Tuning a nanobody against a DUF2249 domain protein

The target, a DUF2249 domain-containing protein from Actinomycetes: MNLPLVDASKGPSIPTLNASEIPHAVRHGAIHGALGTLNVGESMILIAPHDPLPLLKEVDQREESFTREYLKKEPKEVHIKFTRTA

The starting binder, a nanobody: QVQLQESGGGLVQAGGSLRLSCAASGRTSGIIFAGWFRQAPGTEREFVAAIFLHGGDTYYADSVKGRFTISIDKAKNTVYLQMNSLKPEDTAVYYCAALAFGPGSSSTTYWGQGTQVTVSS

A model of the two together, with the target as the first chain:
Amino acid sequence: MNLPLVDASKGPSIPTLNASEIPHAVRHGAIHGALGTLNVGESMILIAPHDPLPLLKEVDQREESFTREYLKKEPKEVHIKFTRTA
Amino acid sequence: QVQLQESGGGLVQAGGSLRLSCAASGRTSGIIFAGWFRQAPGTEREFVAAIFLHGGDTYYADSVKGRFTISIDKAKNTVYLQMNSLKPEDTAVYYCAALAFGPGSSSTTYWGQGTQVTVSS
Repeated sequence: MNLPLVDASKGPSIPTLNASEIPHAVRHGAIHGALGTLNVGESMILIAPHDPLPLLKEVDQREESFTREYLKKEPKEVHIKFTRTA
Repeated sequence: QVQLQESGGGLVQAGGSLRLSCAASGRTSGIIFAGWFRQAPGTEREFVAAIFLHGGDTYYADSVKGRFTISIDKAKNTVYLQMNSLKPEDTAVYYCAALAFGPGSSSTTYWGQGTQVTVSS
């Protein structure tokens, strides 16, 4: 069977990275690695237990350009959609 | 899904060396990082080393810096852990781990079955 990660018959699902499922020692590196896999126009969702302000500053320093949209912003649960624009 | 198979463990004298291998198979295109964790009896699983496929950055636990080296052979989908200057406290089951997007686009950390490393004094 030769299907891609996302089944074309369902339309694309947005990849979702749950920070709490990532071992703490590698969490920021994993998020950056995931962002690096996105082509222009592609998106991913980060689920984090707090608003990840230090990470967001790091993302702004990247060579690639991303927009972001909070899908959920609660004291203990934040969902951020990143979209690569360039 | 990603399947991980470790090899290379065994018994070694203190001061010796071992090289662990972790072969990845299945849907490997979504792997973000691969690495090694270890667990000794009665303890929690602890981080040892990781390599990130984008950019190739490496990370090490302080206890192994300068003695262990992680590397990857992308053509073989295999990550290695070269362990030098081994000490009895390195004795543990070593687990390969990979973070990848699985079916349904949610991230999952995949684990191997583990390989025993025993360092005798």

Residues are numbered sequentially along each chain, not by an antibody scheme. The site has an extended stretch, where the target's Pro15 leads into a strand of Thr16, Leu17 and Asn18. Beyond Ile22 and Pro23 lies a helical face formed by Val26, Gly29, Ala30, Gly33, Ala34 and Gly36, mostly small and nonpolar. The nanobody's CDR3 loop runs along the strand and makes backbone hydrogen bonds with it, while CDR1, CDR2 and nearby framework residues cover the helical side.

Nothing here is measured in a lab: the structures are predicted, and every effect is judged from the model's score for the interface. Each variant is built on and compared with the template, the best design up to that point.

1. The first change is serine 105 to methionine, in CDR3. The serine lies against the target's Pro15 and shares a backbone hydrogen bond with Thr16. Predicted affinity is about the same, and the template stays. Methionine keeps both interactions and also reaches the target's Ser13, to no evident benefit. A bond between backbones can survive a swap of side chain, which may explain the tolerance.

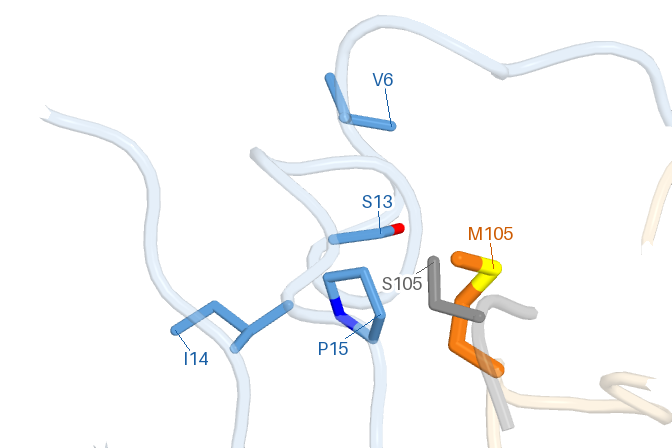
Serine 105 to methionine near the target's Ser13, Ile14 and Pro15, with the old side chain gray, the new one orange and target residues blue. Here and below, any dashes link polar atoms that lie close in one sampled model; some don't hold up in repeat predictions, and the text doesn't count them.

2. Next door, serine 106 goes to isoleucine. This serine only grazes the target's Thr16. The modelled interaction gets stronger, and the variant becomes the template. Isoleucine rests against Thr16, and the binder's Phe101 gains contact with the target's Met44. Side chains branched at the beta carbon favor an extended backbone, so isoleucine may steady this part of CDR3 while covering the threonine's methyl group.

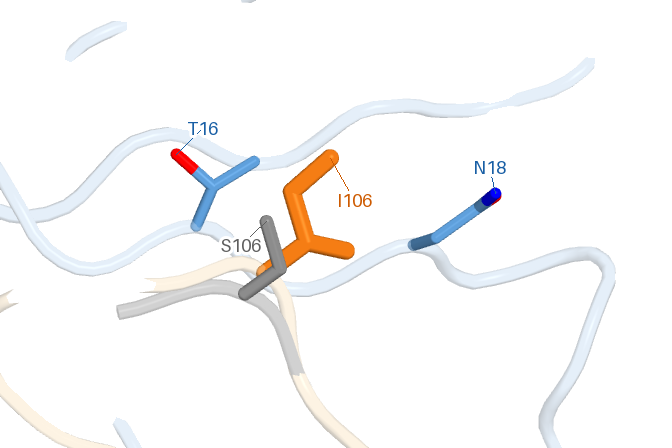
Serine 106 to isoleucine, with the target's Thr16 and Asn18.

3. This variant combines phenylalanine 33 to valine in CDR1, phenylalanine 52 to valine in CDR2 and glycine 102 to phenylalanine in CDR3. Phe33 touches the target's Val26 and Ala30, Phe52 touches Gly29 and Ala30, and Gly102 skims Pro15. Predicted affinity is much higher, and all three changes enter the template. Val33 keeps Ala30, Val52 keeps Gly29, and Phe102 still only skims Pro15. Nearby, the binder's Ala50 meets Val26, His54 meets Gly33, and Phe47 trades Ala25 for Pro23. Removing the bulky rings may let the helix settle closer, though no single change can take the credit.

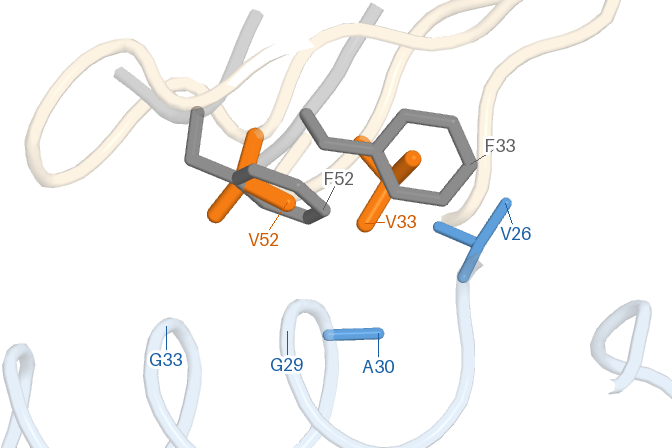
Phenylalanines 33 and 52 to valine, facing the target's Val26, Gly29, Ala30 and Gly33.

4. The changes here are isoleucine 32 to leucine, proline 103 to lysine and isoleucine 106 to phenylalanine. In the template, Ile32 contacts the target's Ala34, Pro103 brushes Ser13 and Pro15, and Ile106 lies on Thr16 and Asn18. The variant is expected to be a weaker binder and is dropped. Leu32 adds Leu17 and Gly33, Lys103 brushes Pro15 and Glu42, and Phe106 spreads over Gly11, Pro12 and Thr16. However, the backbone hydrogen bond from the binder's Gly104 to the target's Ile14 disappears. A disturbed CDR3 may cost more than the new packing returns.

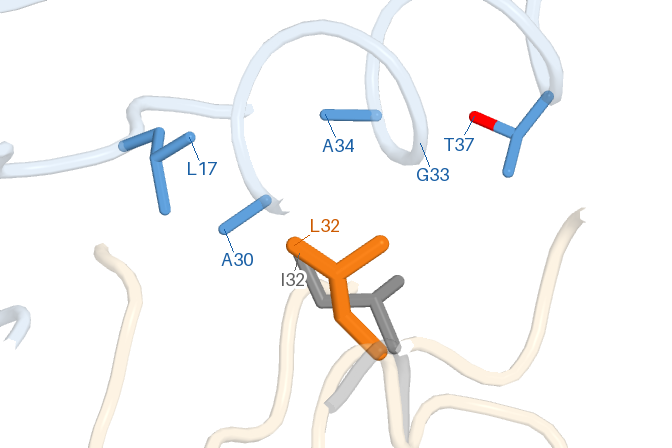
Isoleucine 32 to leucine, among the target's Leu17, Ala30, Gly33, Ala34 and Thr37.

5. Threonine 108 to lysine alters a CDR3 residue in faint contact with the target's Glu21. The variant is level with the template by the score and is not kept. Lysine could in principle form a salt bridge with glutamate, but here the contact stays faint. Opposite charges near an exposed edge often gain little, since water already satisfies both.

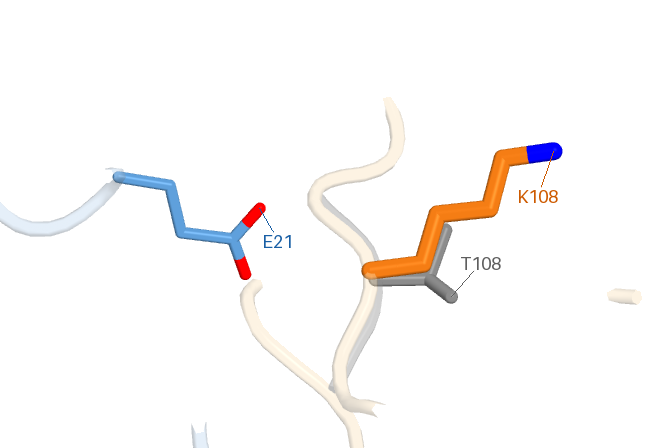
Threonine 108 to lysine, beside the target's Glu21.

6. Tyrosine 59 to valine, in CDR2, comes with phenylalanine 101 to tryptophan and threonine 108 to tyrosine. Tyr59 covers the target's Val26 and Gly29, Phe101 nestles among Pro15, Thr16, Leu17, Ala34 and Met44, and Thr108 grazes Glu21. The modelled interaction gets much weaker, so the template stands. The model cannot place this variant reliably, leaving no new contacts to interpret. Tryptophan may overfill the space that holds Phe101, or valine may be too short to replace Tyr59, but the causes cannot be separated.

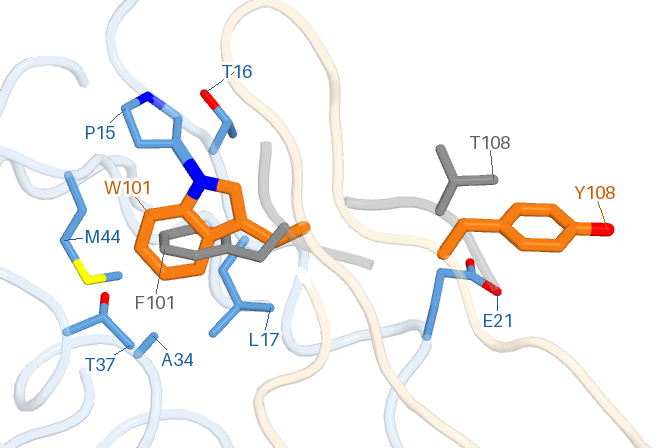
Phenylalanine 101 to tryptophan and threonine 108 to tyrosine, with target residues including Pro15, Leu17, Glu21, Ala34 and Met44.

7. Threonine 108 to isoleucine puts a nonpolar side chain where the threonine brushes the target's Glu21. Predicted binding hardly moves, and the template is retained. Isoleucine makes no more of Glu21 than threonine does. With polar, charged and nonpolar residues faring alike, position 108 probably sits outside the working interface.

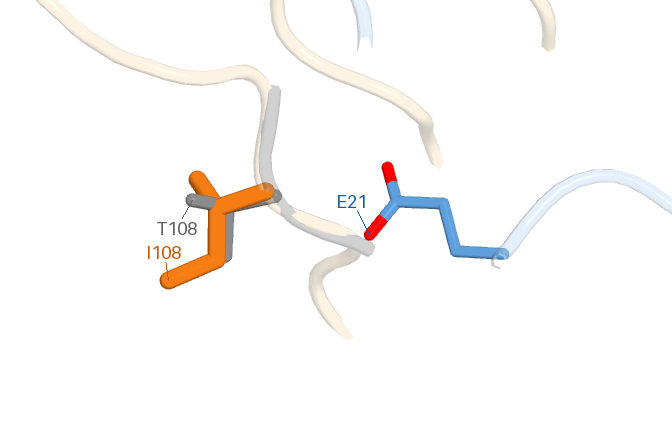
Threonine 108 to isoleucine, beside the target's Glu21.

8. This variant takes valine 33 to isoleucine, serine 105 to alanine and serine 107 to methionine. Val33 rests on the target's Ala30, and both serines make backbone hydrogen bonds with Thr16. Ser107 also touches Leu17 and hydrogen bonds to Glu21 and the backbone of Asn18. The set is predicted to diminish binding sharply and is discarded. No trustworthy bound arrangement emerges. Ser107 is a plausible culprit, since methionine lacks its hydroxyl and needs far more room, but a larger residue at 33 could also crowd the helix.

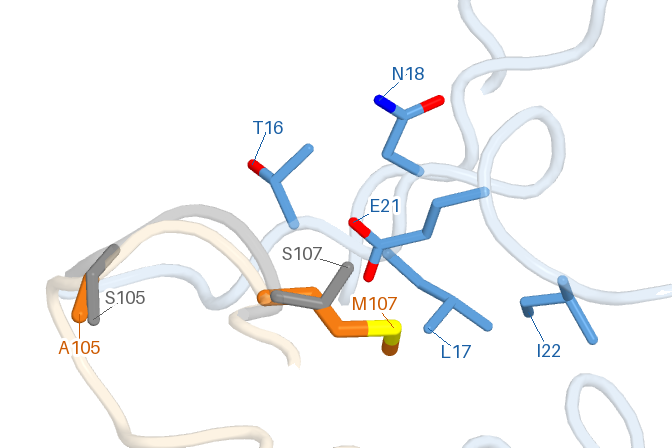
Serine 107 to methionine and serine 105 to alanine, with the variant laid onto the template's pose beside the target's Thr16, Leu17, Asn18, Glu21 and Ile22.

9. Phenylalanine 102 to histidine replaces a ring that only skims the target's Pro15. Predicted affinity is essentially unchanged, and phenylalanine stays. Histidine sits just as loosely by Pro15. This suggests that a nonpolar ring is not required here, and that the gain in variant 3 does not come from burying Phe102 against the target.

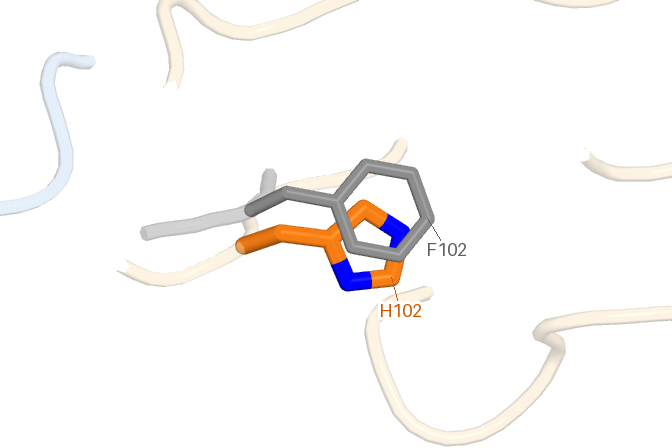
Phenylalanine 102 to histidine, with no target residue close enough to be drawn.

10. Isoleucine 106 to tyrosine changes the residue lying across the target's Thr16 and Asn18. The variant is far inferior by the score and is set aside. Tyrosine holds Thr16 and reaches Ile47 in place of Asn18. Meanwhile, the binder's Gly104 loses its backbone bond with Ile14, and Tyr59 loses Gly29. As the only change, tyrosine accounts for the drop, probably because fitting its ring pulls CDR3 out of line. The same bond vanishes in variant 4, which has phenylalanine here.

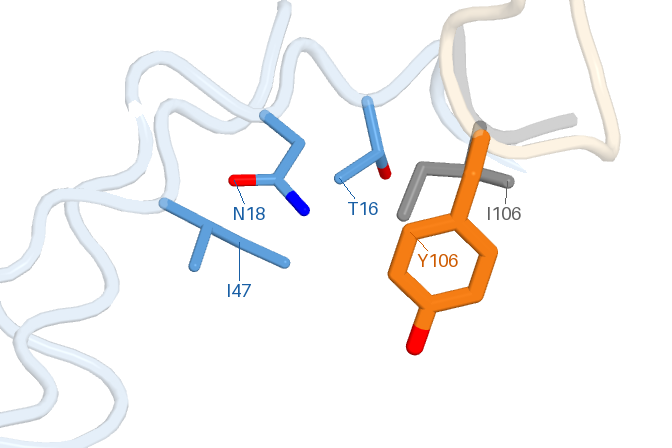
Isoleucine 106 to tyrosine, with the target's Thr16, Asn18 and Ile47.

11. Isoleucine 32 to glutamine is joined by phenylalanine 101 to isoleucine and proline 103 to isoleucine. Ile32 sits on the target's Ala34, Phe101 spans the gap from Pro15, Thr16 and Leu17 to Ala34 and Met44, and Pro103 brushes Ser13 and Pro15. Predicted affinity is lower, and none of the changes is kept. Gln32 only grazes Ala34 and Thr37, Ile101 retains just Pro15 and Leu17, and Ile103 is left brushing Ser13. The bond between Gly104 and the target's Ile14 is lost again. Thinner nonpolar packing and a shifted loop are both likely contributors.

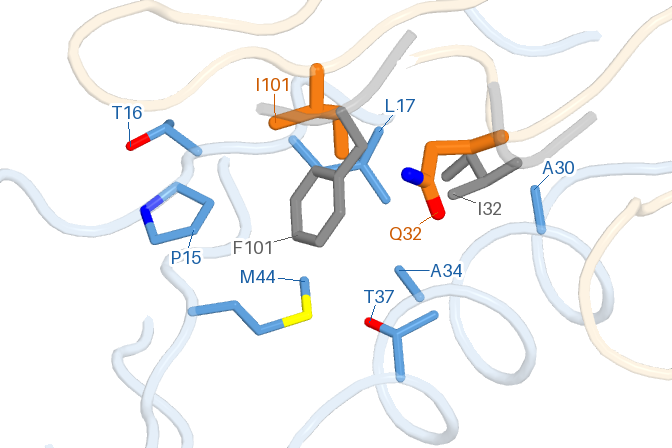
Phenylalanine 101 to isoleucine and isoleucine 32 to glutamine, with target residues including Pro15, Leu17, Ala34, Thr37 and Met44.

12. This variant carries alanine 100 to glycine, serine 105 to alanine and threonine 108 to lysine, all in CDR3. Ala100 has no lasting contact with the target, Ser105 bonds to Thr16 through its backbone, and Thr108 grazes Glu21. The combination is predicted to boost binding and becomes the template. Ala105 preserves the backbone bond, while neither Gly100 nor Lys108 touches the target steadily, so the contacts do not explain the gain. Lysine 108 alone makes no difference in variant 5, which hints at an effect of the other changes on loop shape.

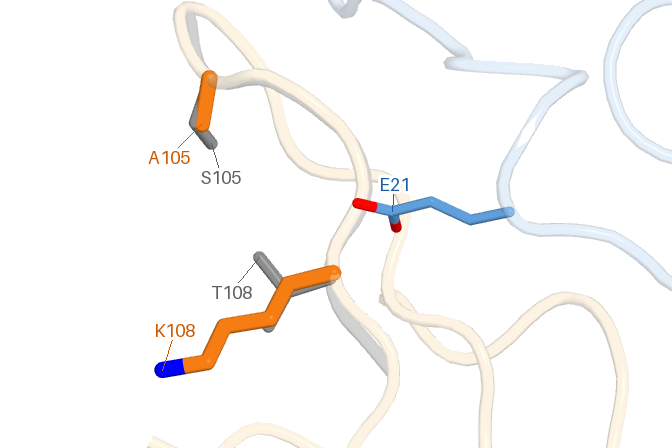
Serine 105 to alanine and threonine 108 to lysine, with the target's Glu21.

13. Histidine 54 to arginine, in CDR2, accompanies leucine 99 to threonine and alanine 105 to serine. His54 lies over the target's Gly33 and Gly36 and hydrogen bonds to the Gly36 backbone. Leu99 contacts Leu17 and Ile22, and Ala105 makes the backbone bond to Thr16. The modelled interaction gets weaker, and the template holds. Arg54 keeps its hold on Gly36 but trades Gly33 for Thr37, and Ser105 keeps the Thr16 bond. Thr99 scarcely reaches Leu17, and the binder's Ile32 comes off Ala34. Lost nonpolar contact is a likely cost, although no change is isolated.

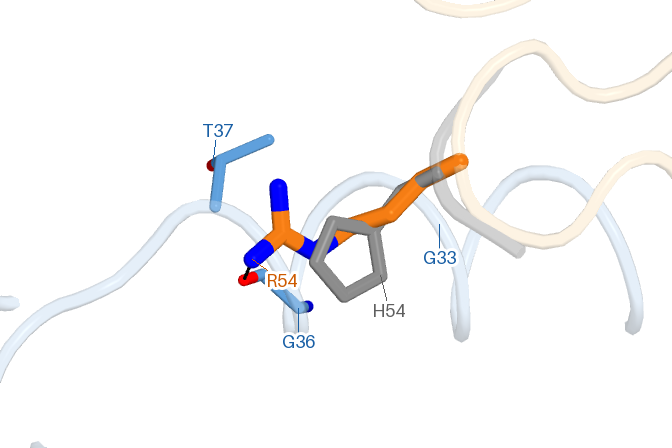
Histidine 54 to arginine, over the target's Gly33, Gly36 and Thr37.

14. Here the changes are isoleucine 32 to methionine, tyrosine 59 to serine and phenylalanine 102 to valine. Ile32 contacts the target's Ala34, Tyr59 covers Val26 and Gly29, and Phe102 skims Pro15. The variant is expected to be a much weaker binder and is dropped. Met32 touches Gly33 and Ala34, and Val102 still skims Pro15, but Ser59 only brushes Ala25 and Val26. The binder's His54 lets go of Gly36 entirely, and Pro103 leaves Ser13. Losing the tyrosine ring may unseat CDR2 from the helix, a reading that also fits variant 6, though both carry other changes.

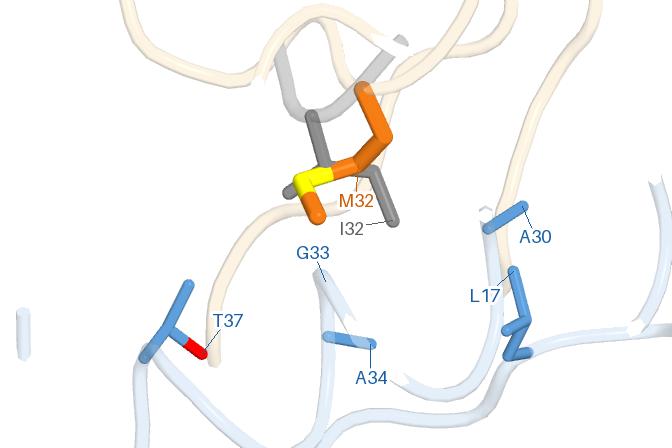
Isoleucine 32 to methionine, among the target's Leu17, Ala30, Gly33, Ala34 and Thr37.

15. Proline 103 to arginine replaces a CDR3 residue that rests against the target's Ser13. The score shows no real difference, so proline remains. Arginine touches the same serine. The loop apparently does not need proline's rigid ring, so the losses in variants 4 and 11 may owe more to their other changes.

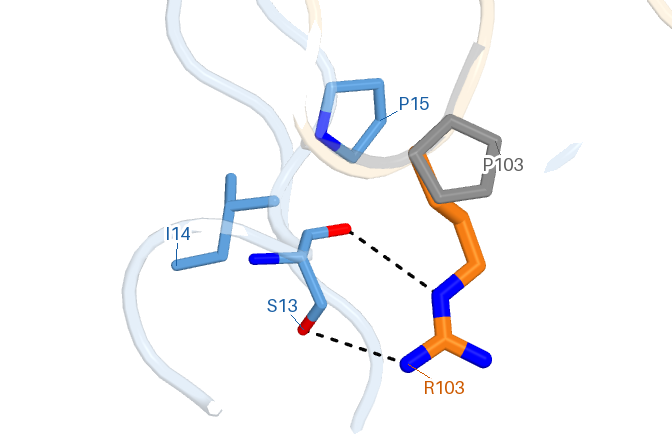
Proline 103 to arginine, near the target's Ser13, Ile14 and Pro15.

16. Histidine 54 to arginine and alanine 105 to serine are now combined with isoleucine 106 to glycine. His54 covers the target's Gly33 and Gly36, Ala105 bonds to the Thr16 backbone, and Ile106 lies on Thr16. Predicted affinity is far lower, and the variant is not adopted. Arg54 still bonds to Gly36, but CDR3 loosens: Gly106 merely brushes Pro15 and Thr16, Ser105 has no steady contact, and Pro103 leaves Ser13. Gly104 loses its bond to Ile14, and Ser107 its bond to Asn18. Since the Thr16 bond survives the other two changes in variant 13, flexible glycine at 106 is the likeliest cause.

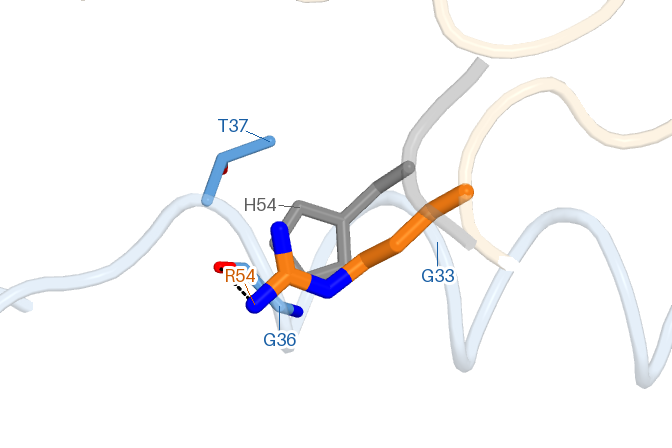
Histidine 54 to arginine, with the target's Gly33, Gly36 and Thr37.

The best design overall is variant 12: QVQLQESGGGLVQAGGSLRLSCAASGRTSGIIVAGWFRQAPGTEREFVAAIVLHGGDTYYADSVKGRFTISIDKAKNTVYLQMNSLKPEDTAVYYCAALGFFPGAISKTYWGQGTQVTVSS

It differs from the start by Val33, Val52, Gly100, Phe102, Ala105, Ile106 and Lys108. Its interface is modelled with confidence, and its predicted affinity is much higher than that of the starting nanobody.

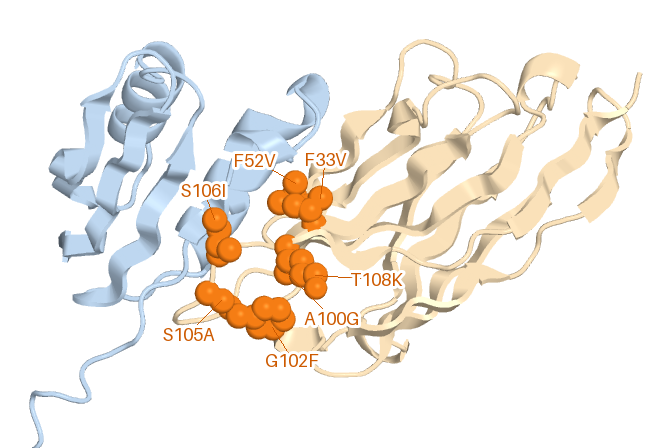
The final complex, with the target pale blue, the binder pale orange and the side chains that differ from the start as orange spheres.

Along the target's extended stretch, the predictions favor a CDR3 held in register by hydrogen bonds from Gly104 to Ile14, from Ala105 and Ser107 to Thr16, and from Ser107 to Asn18. Position 106 does best with a branched, nonpolar isoleucine, and small, polar Ser107 appears worth keeping. Phe101 bridges strand and helix, with Leu99 covering the target's Leu17 and Ile22.

On the helical face, they favor compact valines at binder positions 33 and 52, flanked by nonpolar Ile32 on the target's Ala34, aromatic Tyr59 on Val26 and Gly29, and His54 bonded to Gly36. Framework Phe37 and Phe47 cover the target's Pro23. Binder positions 102, 103, 105 and 108 each tolerate a swap on their own, and added charge at 103 or 108 brings no predicted gain by itself.

The clearest thing to avoid is tyrosine at 106. On the less direct evidence of combined changes, the predictions also disfavor phenylalanine or glycine there, shrinking Tyr59 or Leu99, resizing Phe101 and putting bulk at 107. Throughout, extra contacts count for little when they come at the price of the CDR3 backbone bonds.